The binder covers a face of the target made of one strand, a neighboring helix and the loops around them. The target is a PAS domain-containing protein from Oceanibaculum, and the sequence shown may be only one of its domains. The binder is an 88-residue minibinder. Every structure and binding outcome described here was computed by a structure prediction model; none was measured.

Target sequence: MEDDGYIPHEDVELDTEVRLESPRLILLHDLWRGKCRDGHLPARRDFDPPEMKEVLGAIFLTEYVPELDDFRYTLIGTEIVKWVGVDNTGRLVGELFGEHGRSFYRLVRTSGKPARIHGTVHWRDKRHVRFELLALPLADDGVTVDRIMGATIYWLESFA
Starting binder sequence: MVKIKYGDKGGYELSEEDLKIIEKVLEDHKDVEVIVYKDFVVLEFLDPNPKLSEKLKKFLKENAIGAFKTKNAGKKGILFMVKLKKKR

Here is the predicted structure of the unmutated complex.
């Protein structure tokens, strides 16, 4: 059954106040904020692997694809691949997560502000897999968002 | 009364026609914030289950590109992303 664009996913919550719970995401968010200078967004080149080592395996990176108004994964950390079960580097957000996923990334790109989304994923039928995702806008010119960097933390919760 | 804000990036303005559409479909709703961006408009309710008028439901069905449950300042809500200027 096809979802209407005005019906939200029941088990997912958008948080534009970015009230992060995962310490690794807080670290990444603080790093990103520290690189925002004079009202300009950081570029991808402003981030080096050593300073991100605590969160590196959970990192993902996308590039904006203007002709599709969509985002392509250019880097997916090994921790994400372990949880998802497949390496989706090179794939489009819209292809993987549908219109709602694409629209979340469009919100981040167009607003130029970080966002948090969290909730439950369903591809693990025996248990709900929970996640917390931070999305961060990047701009090579400091203004026009051309990439979204982020990280996703996953964990299992038992239904009691 | 509808509060209309414009996003921090760049000066985007709704056309008078689109503004009229937004005000009309929201005329029966008092706790909604409207945020205008370059390519879409955000409608945010501080009620996770707002009682949507029939005209607003129709408008959303035709124009919404995303809908998200939200929690801001401890209050649950719902956010719709709407793309205007669709020709159908």
């Amino acid at each position: 059954m096809e979802d209407d664009g005005y019906i939200p996913h029941e088990d997912v919550e958008l948080d534009t106040e970015v009230r992060l719970e995962s310490p690794r995401l807080i670290l990444l968010h603080d790093l990103w904020r520290g690189k925002c200078r004079d009202g300009h967004l950081p570029a991808r080149r402003d981030f080096d692997p050593p300073e991100m080592k605590e969160v590196l395996g959970a990192i993902f990176l996308t590039e904006y694809v203007p002709e599709l108004d969509d985002f392509r994964y250019t880097l997916i950390g090994t921790e994400i691949v372990k949880w998802v079960g497949v390496d989706n580097t090179g794939r489009l957000v819209g292809e993987l997560f549908g219109e709602h996923g694409r629209s979340f990334y469009r919100l981040v790109r167009t607003s130029g502000k970080p966002a948090r989304i969290h909730g439950t994923v369903h591809w693990r039928d025996k248990r709900h897999v929970r996640f917390e995702l931070l999305a961060l806008p990047l701009a090579d010119d400091g203004v026009t968002v051309d990439r979204i960097m982020g990280a996703t933390i996953y964990w299992l919760e038992s239904f009691a | 009364m509808v509060k209309i804000k414009y996003g921090d990036k760049g000066g985007y303005e709704l056309s008078e026609e689109d503004l009229k559409i937004i005000e009309k479909v929201l005329e029966d709703h008092k706790d909604v914030e409207v945020i205008v961006y370059k390519d879409f408009v955000v409608l945010e309710f501080l009620d996770p289950n707002p009682k949507l008028s029939e005209k607003l439901k129709k408008f959303l069905k035709e124009n919404a590109i995303g809908a998200f449950k939200t929690k801001n300042a401890g209050k649950k809500g719902i956010l719709f992303m709407v793309k205007l200027k669709k020709k159908r």

In the starting model, binder strand residues 67 to 72 ran along target residues Pro8 to Glu17. Binder Phe68 sat centrally, against target Leu14, His100, Ser103, Phe104 and Ile117, and binder Phe40 and Met81 lay on the target helix around Arg106 and Leu107. This design was the first incumbent. Each mutant was built on the incumbent of the moment and replaced it only if predicted to bind better.

The first mutant combined p.Tyr37Phe and p.Phe40Thr. Tyr37, in a binder loop, had packed on target Thr110 and Ser111; Phe40, on a strand, had covered Arg106, Leu107 and Thr110. With both edits made, binding was predicted to be severely compromised, and the incumbent stayed. The model could not place the mutant reliably, so there were no new contacts to read. Loss of the aromatic bulk at 40 may have contributed, but the edits were not separated.

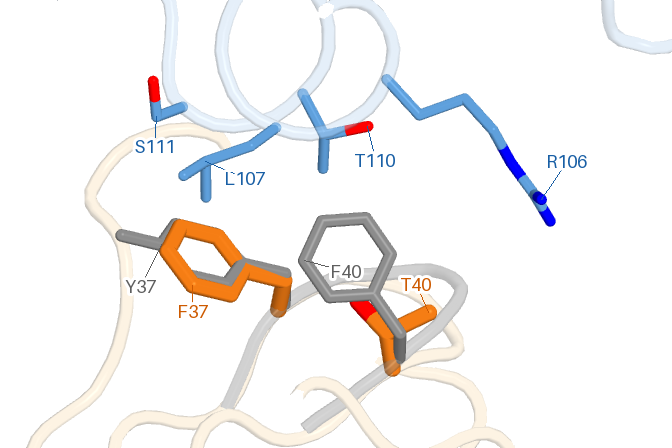
Close-up of p.Tyr37Phe and p.Phe40Thr laid onto the earlier pose, old side chains gray, new ones orange, and target Arg106, Leu107, Thr110 and Ser111 blue. These views use one predicted model apiece and draw its polar contacts as dashes; the text counts only contacts that most of the models share.

The next mutant carried p.Ala73Glu and p.Leu79Ala. Ala73, in a loop, had made a backbone hydrogen bond to target Glu17, while Leu79, on a strand, had packed on target Leu14. As long as both edits were included, the binder was predicted to underperform the incumbent by a wide margin, so neither was kept. No trustworthy placement emerged. The smaller side chain at 79 would cover Leu14 less well, though the pair leaves the blame open.

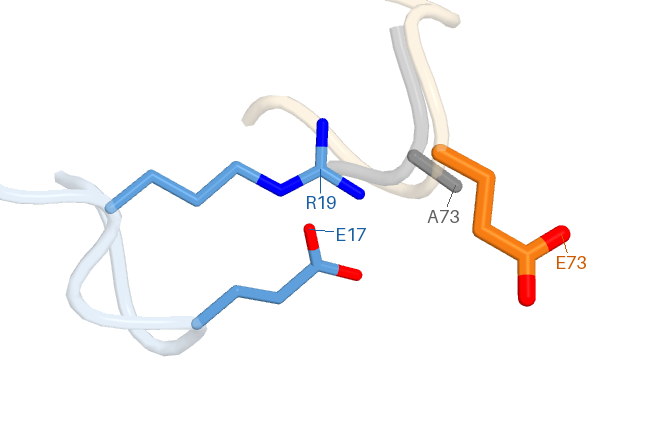
Close-up of p.Ala73Glu laid onto the earlier pose, with target Glu17 and Arg19.

Then came p.Ile78Ala with p.Phe80Leu, both on the same binder strand. Ile78 had packed on target Pro8, and Phe80 had only grazed target Tyr6. Following these edits, the binder was predicted to bind far more weakly, and the incumbent was retained. The new contacts could not be resolved. Both edits removed hydrophobic bulk, a plausible shared cause.

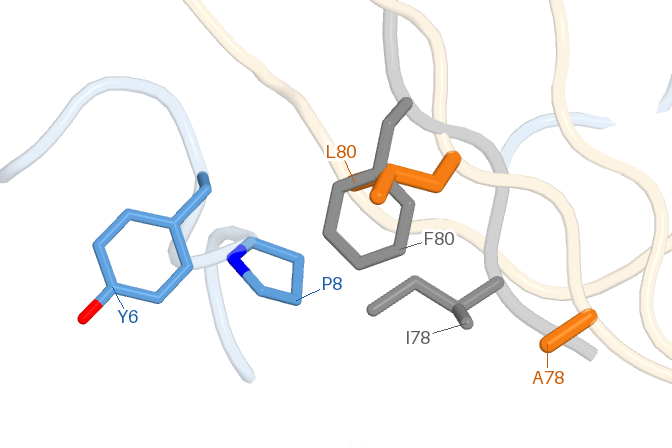
Close-up of p.Ile78Ala and p.Phe80Leu laid onto the earlier pose, with target Tyr6 and Pro8.

The following mutant paired p.Lys9Phe with p.Gly66Ser. Lys9, in a loop, had used its side chain to hydrogen-bond the backbone of target Val143; Gly66, on a strand, had come only marginally near target Ser103. With these edits, the complex was predicted to form more readily, and the mutant became the incumbent. Phe9 now packed on target Leu41, Ser111, Gly112 and Val143, and Ser66 paired backbone to backbone with target Gly5. The hydrophobic surface of Phe9 probably suited Leu41 and Val143, but the contribution of each edit is unknown.

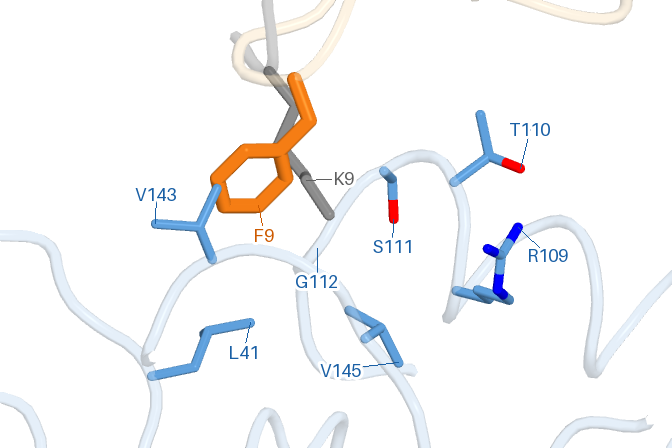
Close-up of p.Lys9Phe, with target Leu41, Arg109, Thr110, Ser111, Gly112, Val143 and Val145.

On that background, p.Phe9Met was combined with p.Phe68Ile. Phe9 had its new contacts near Val143, and Phe68 still filled the center of the interface. Upon these edits, the complex was predicted to form much less readily, and both were dropped. The mutant had no dependable pose. Both replacements gave up an aromatic ring, which may be why, but either could have done the damage.

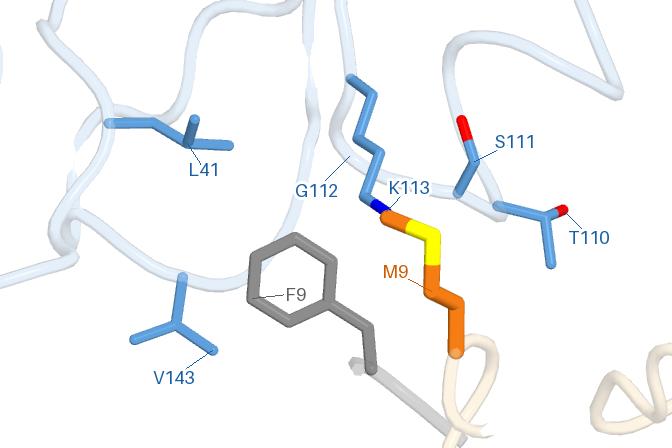
Close-up of p.Phe9Met laid onto the earlier pose, with target Leu41, Thr110, Ser111, Gly112, Lys113 and Val143.

A single edit followed, p.Lys69Gly. Lys69, on the central binder strand, had packed on target Pro8 and Glu10, formed a salt bridge with Glu10 and paired through its backbone with Leu14. If this edit were made, binding would probably be badly compromised; the incumbent held. The prediction offered no firm placement. Glycine has no side chain to meet the negative charge of Glu10, the likeliest reason.

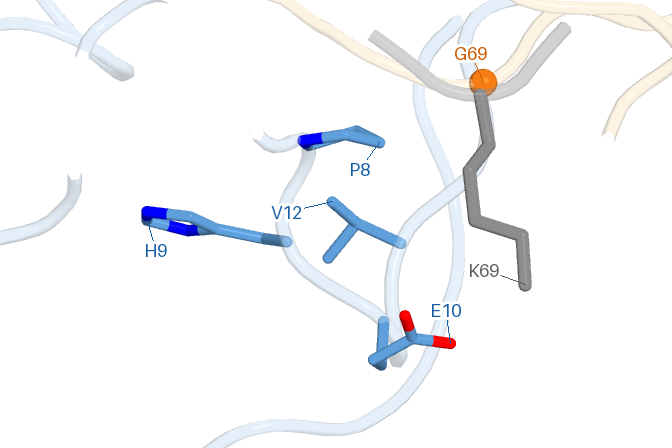
Close-up of p.Lys69Gly laid onto the earlier pose, with target Pro8, His9, Glu10 and Val12.

Next was p.Asp39Trp, in the loop just before residue 40, where Asp39 had sat at the edge of contact with target Arg106. With tryptophan there, the binder was predicted to underperform the incumbent, and the edit was discarded. Trp39 found no stable partner on the target, and binder Lys83 moved near the like-charged Arg106. Losing a negative charge beside Arg106 probably hurt.

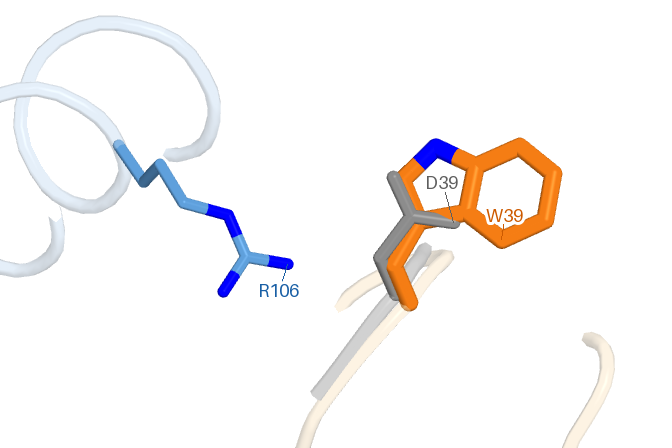
Close-up of p.Asp39Trp, with target Arg106.

The edit p.Ala73Glu was then tried alone, against the same backbone bond to target Glu17. Following it, the binder was predicted to bind about as strongly as before, and the incumbent was left unchanged. Glu73 kept the backbone bond and gained a salt bridge with target Arg19, but also placed its charge near Glu17. Attraction and repulsion may have roughly canceled.

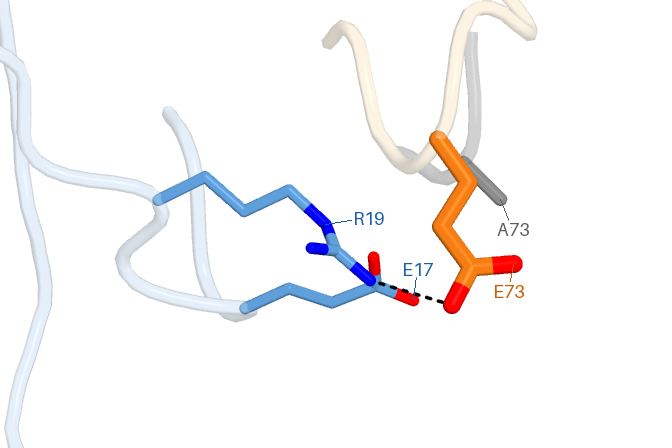
Close-up of p.Ala73Glu, with target Glu17 and Arg19.

Another pair, p.Phe40Leu and p.Leu79Ile, came next. Phe40 had packed on target Arg106, Leu107 and Thr110, and Leu79 now only skimmed Leu14. If the binder underwent both edits, its complex was predicted to form less readily, and the incumbent remained. Leu40 kept only Leu107, whereas Ile79 packed on Leu14. The smaller, non-aromatic side chain at 40 probably covered the helix less well, though the edits were not tested apart.

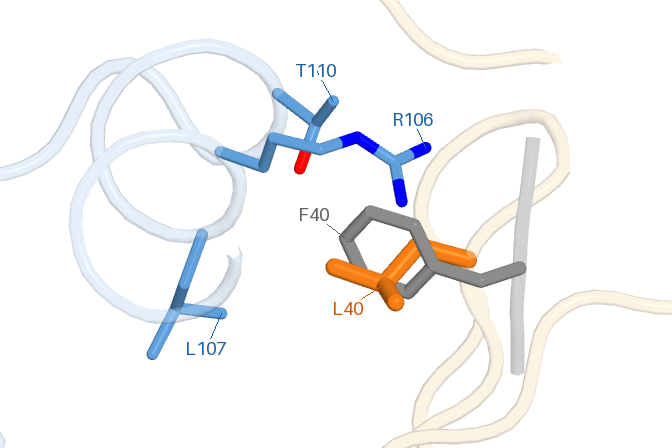
Close-up of p.Phe40Leu, with target Arg106, Leu107 and Thr110.

The mutant p.Ala64Gly changed a loop residue whose methyl group had packed on target Tyr6. Upon this edit, the complex was predicted to form far less readily, and alanine was kept. The model settled on no convincing arrangement. The missing methyl removes a small hydrophobic contact with Tyr6, though so large a drop is hard to pin on that alone.

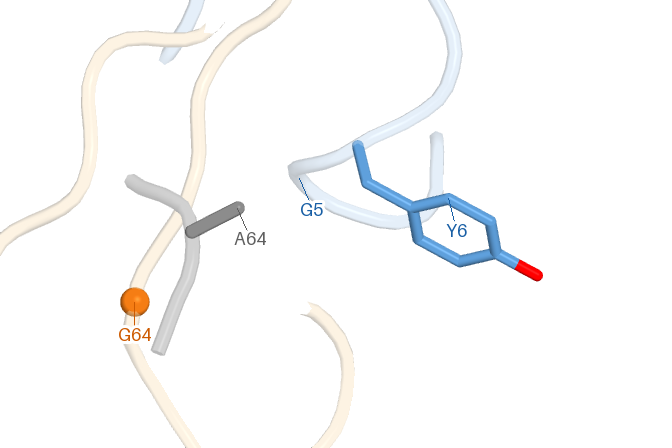
Close-up of p.Ala64Gly laid onto the earlier pose, with target Gly5 and Tyr6.

Position 40 was revisited with p.Phe40Asp, together with p.Ser66Ala. Phe40 still lay across Arg106, Leu107 and Thr110, and Ser66 paired through its backbone with target Gly5. With both edits, binding was predicted to improve, and this mutant became the incumbent. Asp40 formed a salt bridge with Arg106 and a hydrogen bond to Thr110, while Ala66 stayed only loosely near Tyr6 and Ser103. Opposite charges at 40 and Arg106 offer a likely reason, but the share owed to Ala66 is unknown.

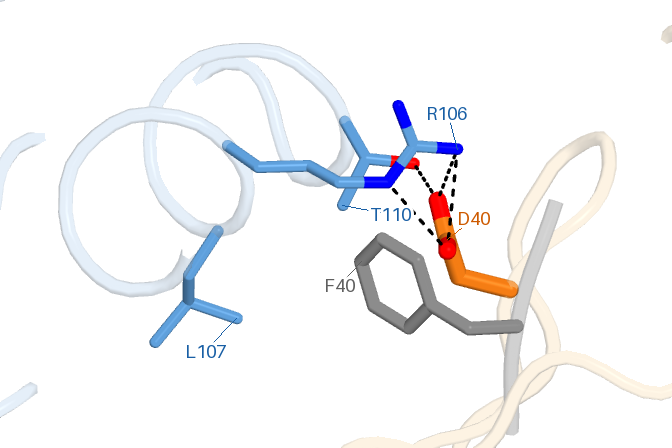
Close-up of p.Phe40Asp, with target Arg106, Leu107 and Thr110.

Then p.Lys83Glu was tried. In the new incumbent, Lys83, a loop residue, formed a salt bridge with target Asp69 and packed on Arg106 despite the like charge. As long as this edit was included, the binder was predicted to fall far short of the incumbent, so lysine stayed. Glu83 did bridge to Arg106, but it sat near the like-charged Asp69, and the whole pose shifted. Swapping attraction for repulsion at Asp69 may explain the loss.

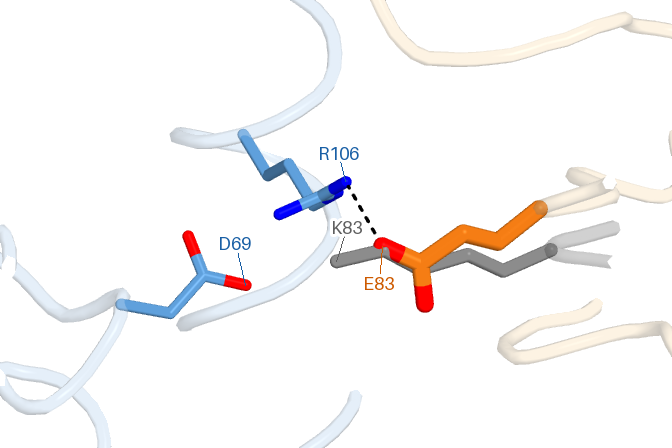
Close-up of p.Lys83Glu, with target Asp69 and Arg106.

The next mutant joined p.Ile65Ala to p.Ala66Ser. Ile65, on a strand, had made a backbone hydrogen bond to target Tyr6; Ala66 had only light contact with Tyr6 and Ser103. Following these edits, the binder was predicted to bind much more weakly, and the incumbent stood. Its interface could not be modeled with confidence. Serine had been present at 66 in the previous incumbent, so the loss of bulk at 65 is the likelier culprit, without proof.

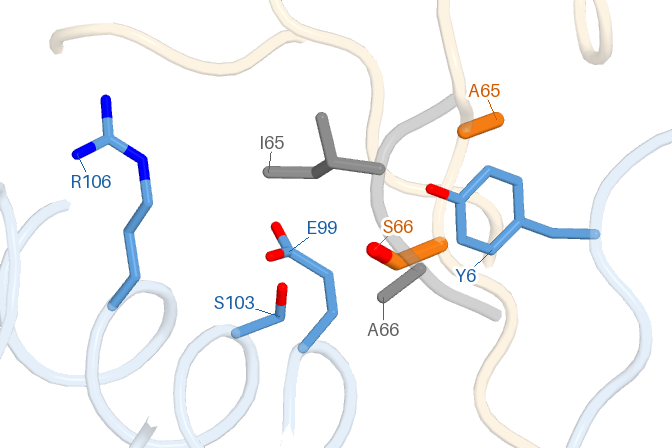
Close-up of p.Ile65Ala and p.Ala66Ser laid onto the earlier pose, with target Tyr6, Glu99, Ser103 and Arg106.

In p.Lys71Tyr, the edited residue was a strand lysine that had packed on target Glu13 and paired through its backbone with Leu14. If this edit were made, binding would probably be compromised, and it was not adopted. The binder took a different pose, with Tyr71 against target Arg72, Thr74, Thr89 and Gly90. Removing a positive charge from beside Glu13 may have weakened the original arrangement.

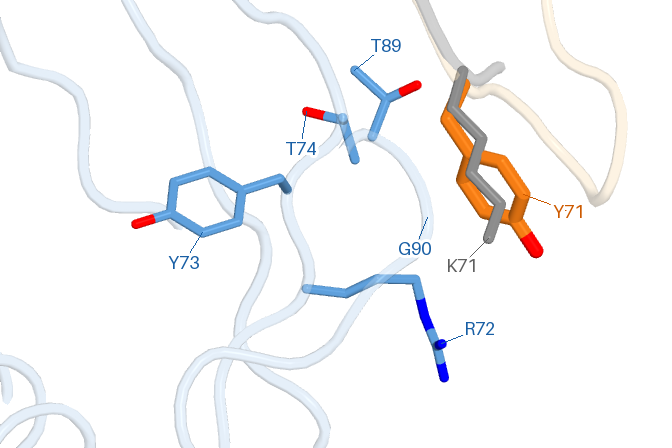
Close-up of p.Lys71Tyr, the old binder laid onto the new pose, with target Arg72, Tyr73, Thr74, Thr89 and Gly90.

A further pair was p.Ala66Trp with p.Lys83Leu. Ala66 had its slight contacts with Tyr6 and Ser103, and Lys83 its salt bridge with Asp69. If the binder underwent both edits, its complex was predicted to form far less readily, and the incumbent was kept. No reliable contacts could be assigned. One edit added great bulk and the other removed a charge; either might be responsible.

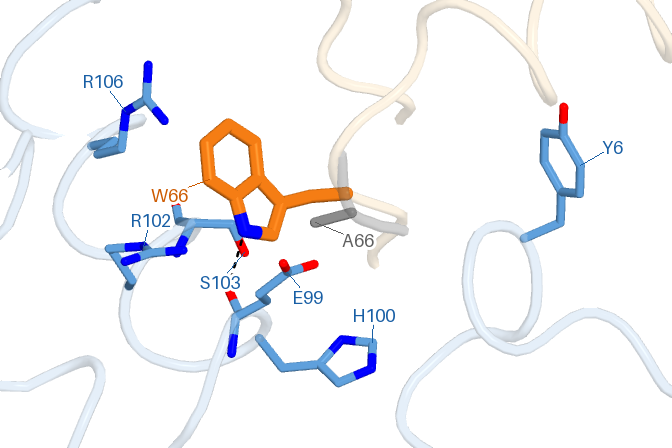
Close-up of p.Ala66Trp, with target Tyr6, Glu99, His100, Arg102, Ser103 and Arg106.

Position 78 returned as p.Ile78Phe, Ile78 having packed on target Pro8. Upon this edit, the complex was predicted to form much less readily, and isoleucine stayed. Phe78 still packed on Pro8, but binder Ala67 lost its contact there and Phe68 lost Ile117. The larger ring may have crowded its neighbors.

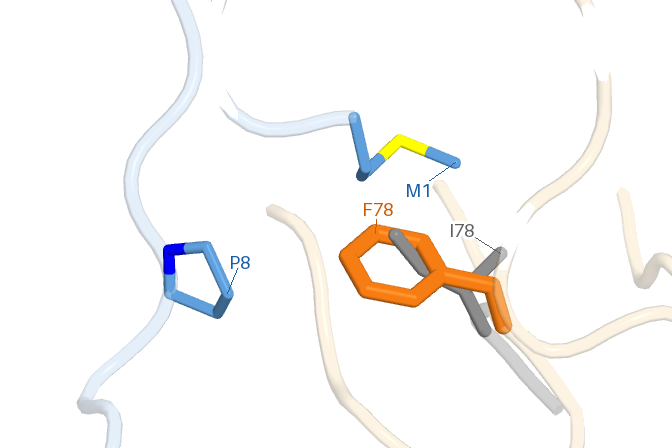
Close-up of p.Ile78Phe, with target Met1 and Pro8.

The edit p.Leu56Ala fell on a binder helix, where Leu56 had no steady contact with the target. With alanine there, the binder was predicted to outbind the incumbent, and it took over that role. Ala56 touched nothing on the target either, and Lys83 stopped packing on Arg106. The contacts do not explain the gain.

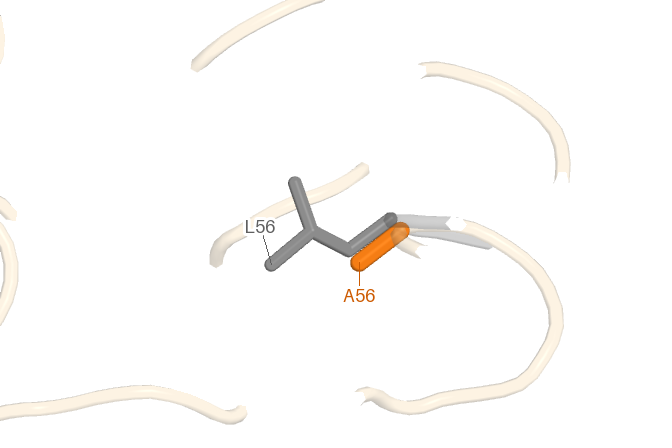
Close-up of p.Leu56Ala, with no target residue close enough to be drawn.

With p.Ala73Pro, the loop residue bonded through its backbone to target Glu17 was edited again. Following this edit, the binder was predicted to bind more weakly, and alanine was retained. Pro73 packed on target Arg19, but the backbone bond to Glu17 was gone. That loss is the probable reason, since Glu73 had kept the bond and held level.

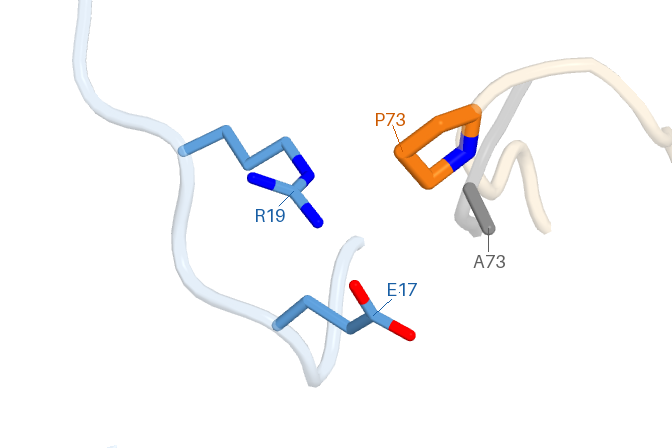
Close-up of p.Ala73Pro, with target Glu17 and Arg19.

The overall best was therefore the p.Leu56Ala mutant, which differs from the start by p.Lys9Phe, p.Phe40Asp, p.Leu56Ala and p.Gly66Ala. It was predicted to bind far better than the starting design, with a confidently modeled interface.

Final binder sequence: MVKIKYGDFGGYELSEEDLKIIEKVLEDHKDVEVIVYKDDVVLEFLDPNPKLSEKAKKFLKENAIAAFKTKNAGKKGILFMVKLKKKR

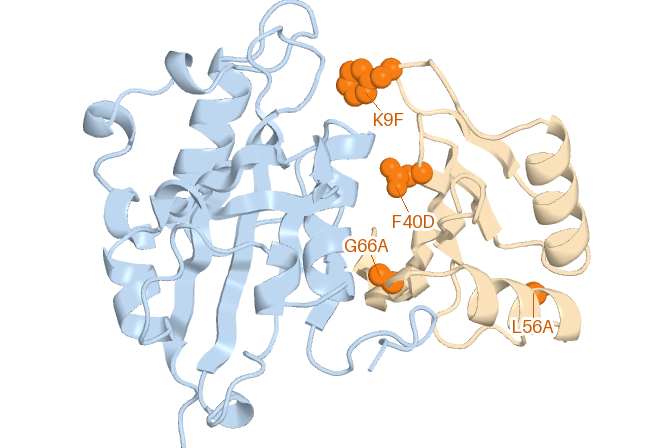
The whole final complex, target pale blue and binder pale orange, with the side chains that differ from the start shown as orange spheres.

For this target, the predictions favor a binder strand laid along Pro8 to Glu17, with lysines at 69 and 71 facing the acidic Glu10 and Glu13. Glycine at 69 and tyrosine at 71 each fared worse alone. Beside it, position 64 favors alanine over glycine against Tyr6, and position 78 favors isoleucine against Pro8: phenylalanine failed alone, and alanine failed in a pair. Position 73 tolerates alanine or glutamate, but proline costs the backbone bond to Glu17.

Around Arg106, the predictions favor acidic side chains. Asp39 outperformed tryptophan, and Asp40 arrived in an improved mutant, although its partner edit at 66 shares any credit. Lys83 is better left alone, as glutamate there failed by itself. An aromatic residue at 9, near Val143, looks favorable, and Phe68 looks like the central anchor, but both rest on paired edits. Small residues at 66 appeared in every incumbent, while tryptophan there was tried only in a failed pair. The gain from alanine at 56 is a reminder that a position away from the interface can matter for reasons the contacts do not show.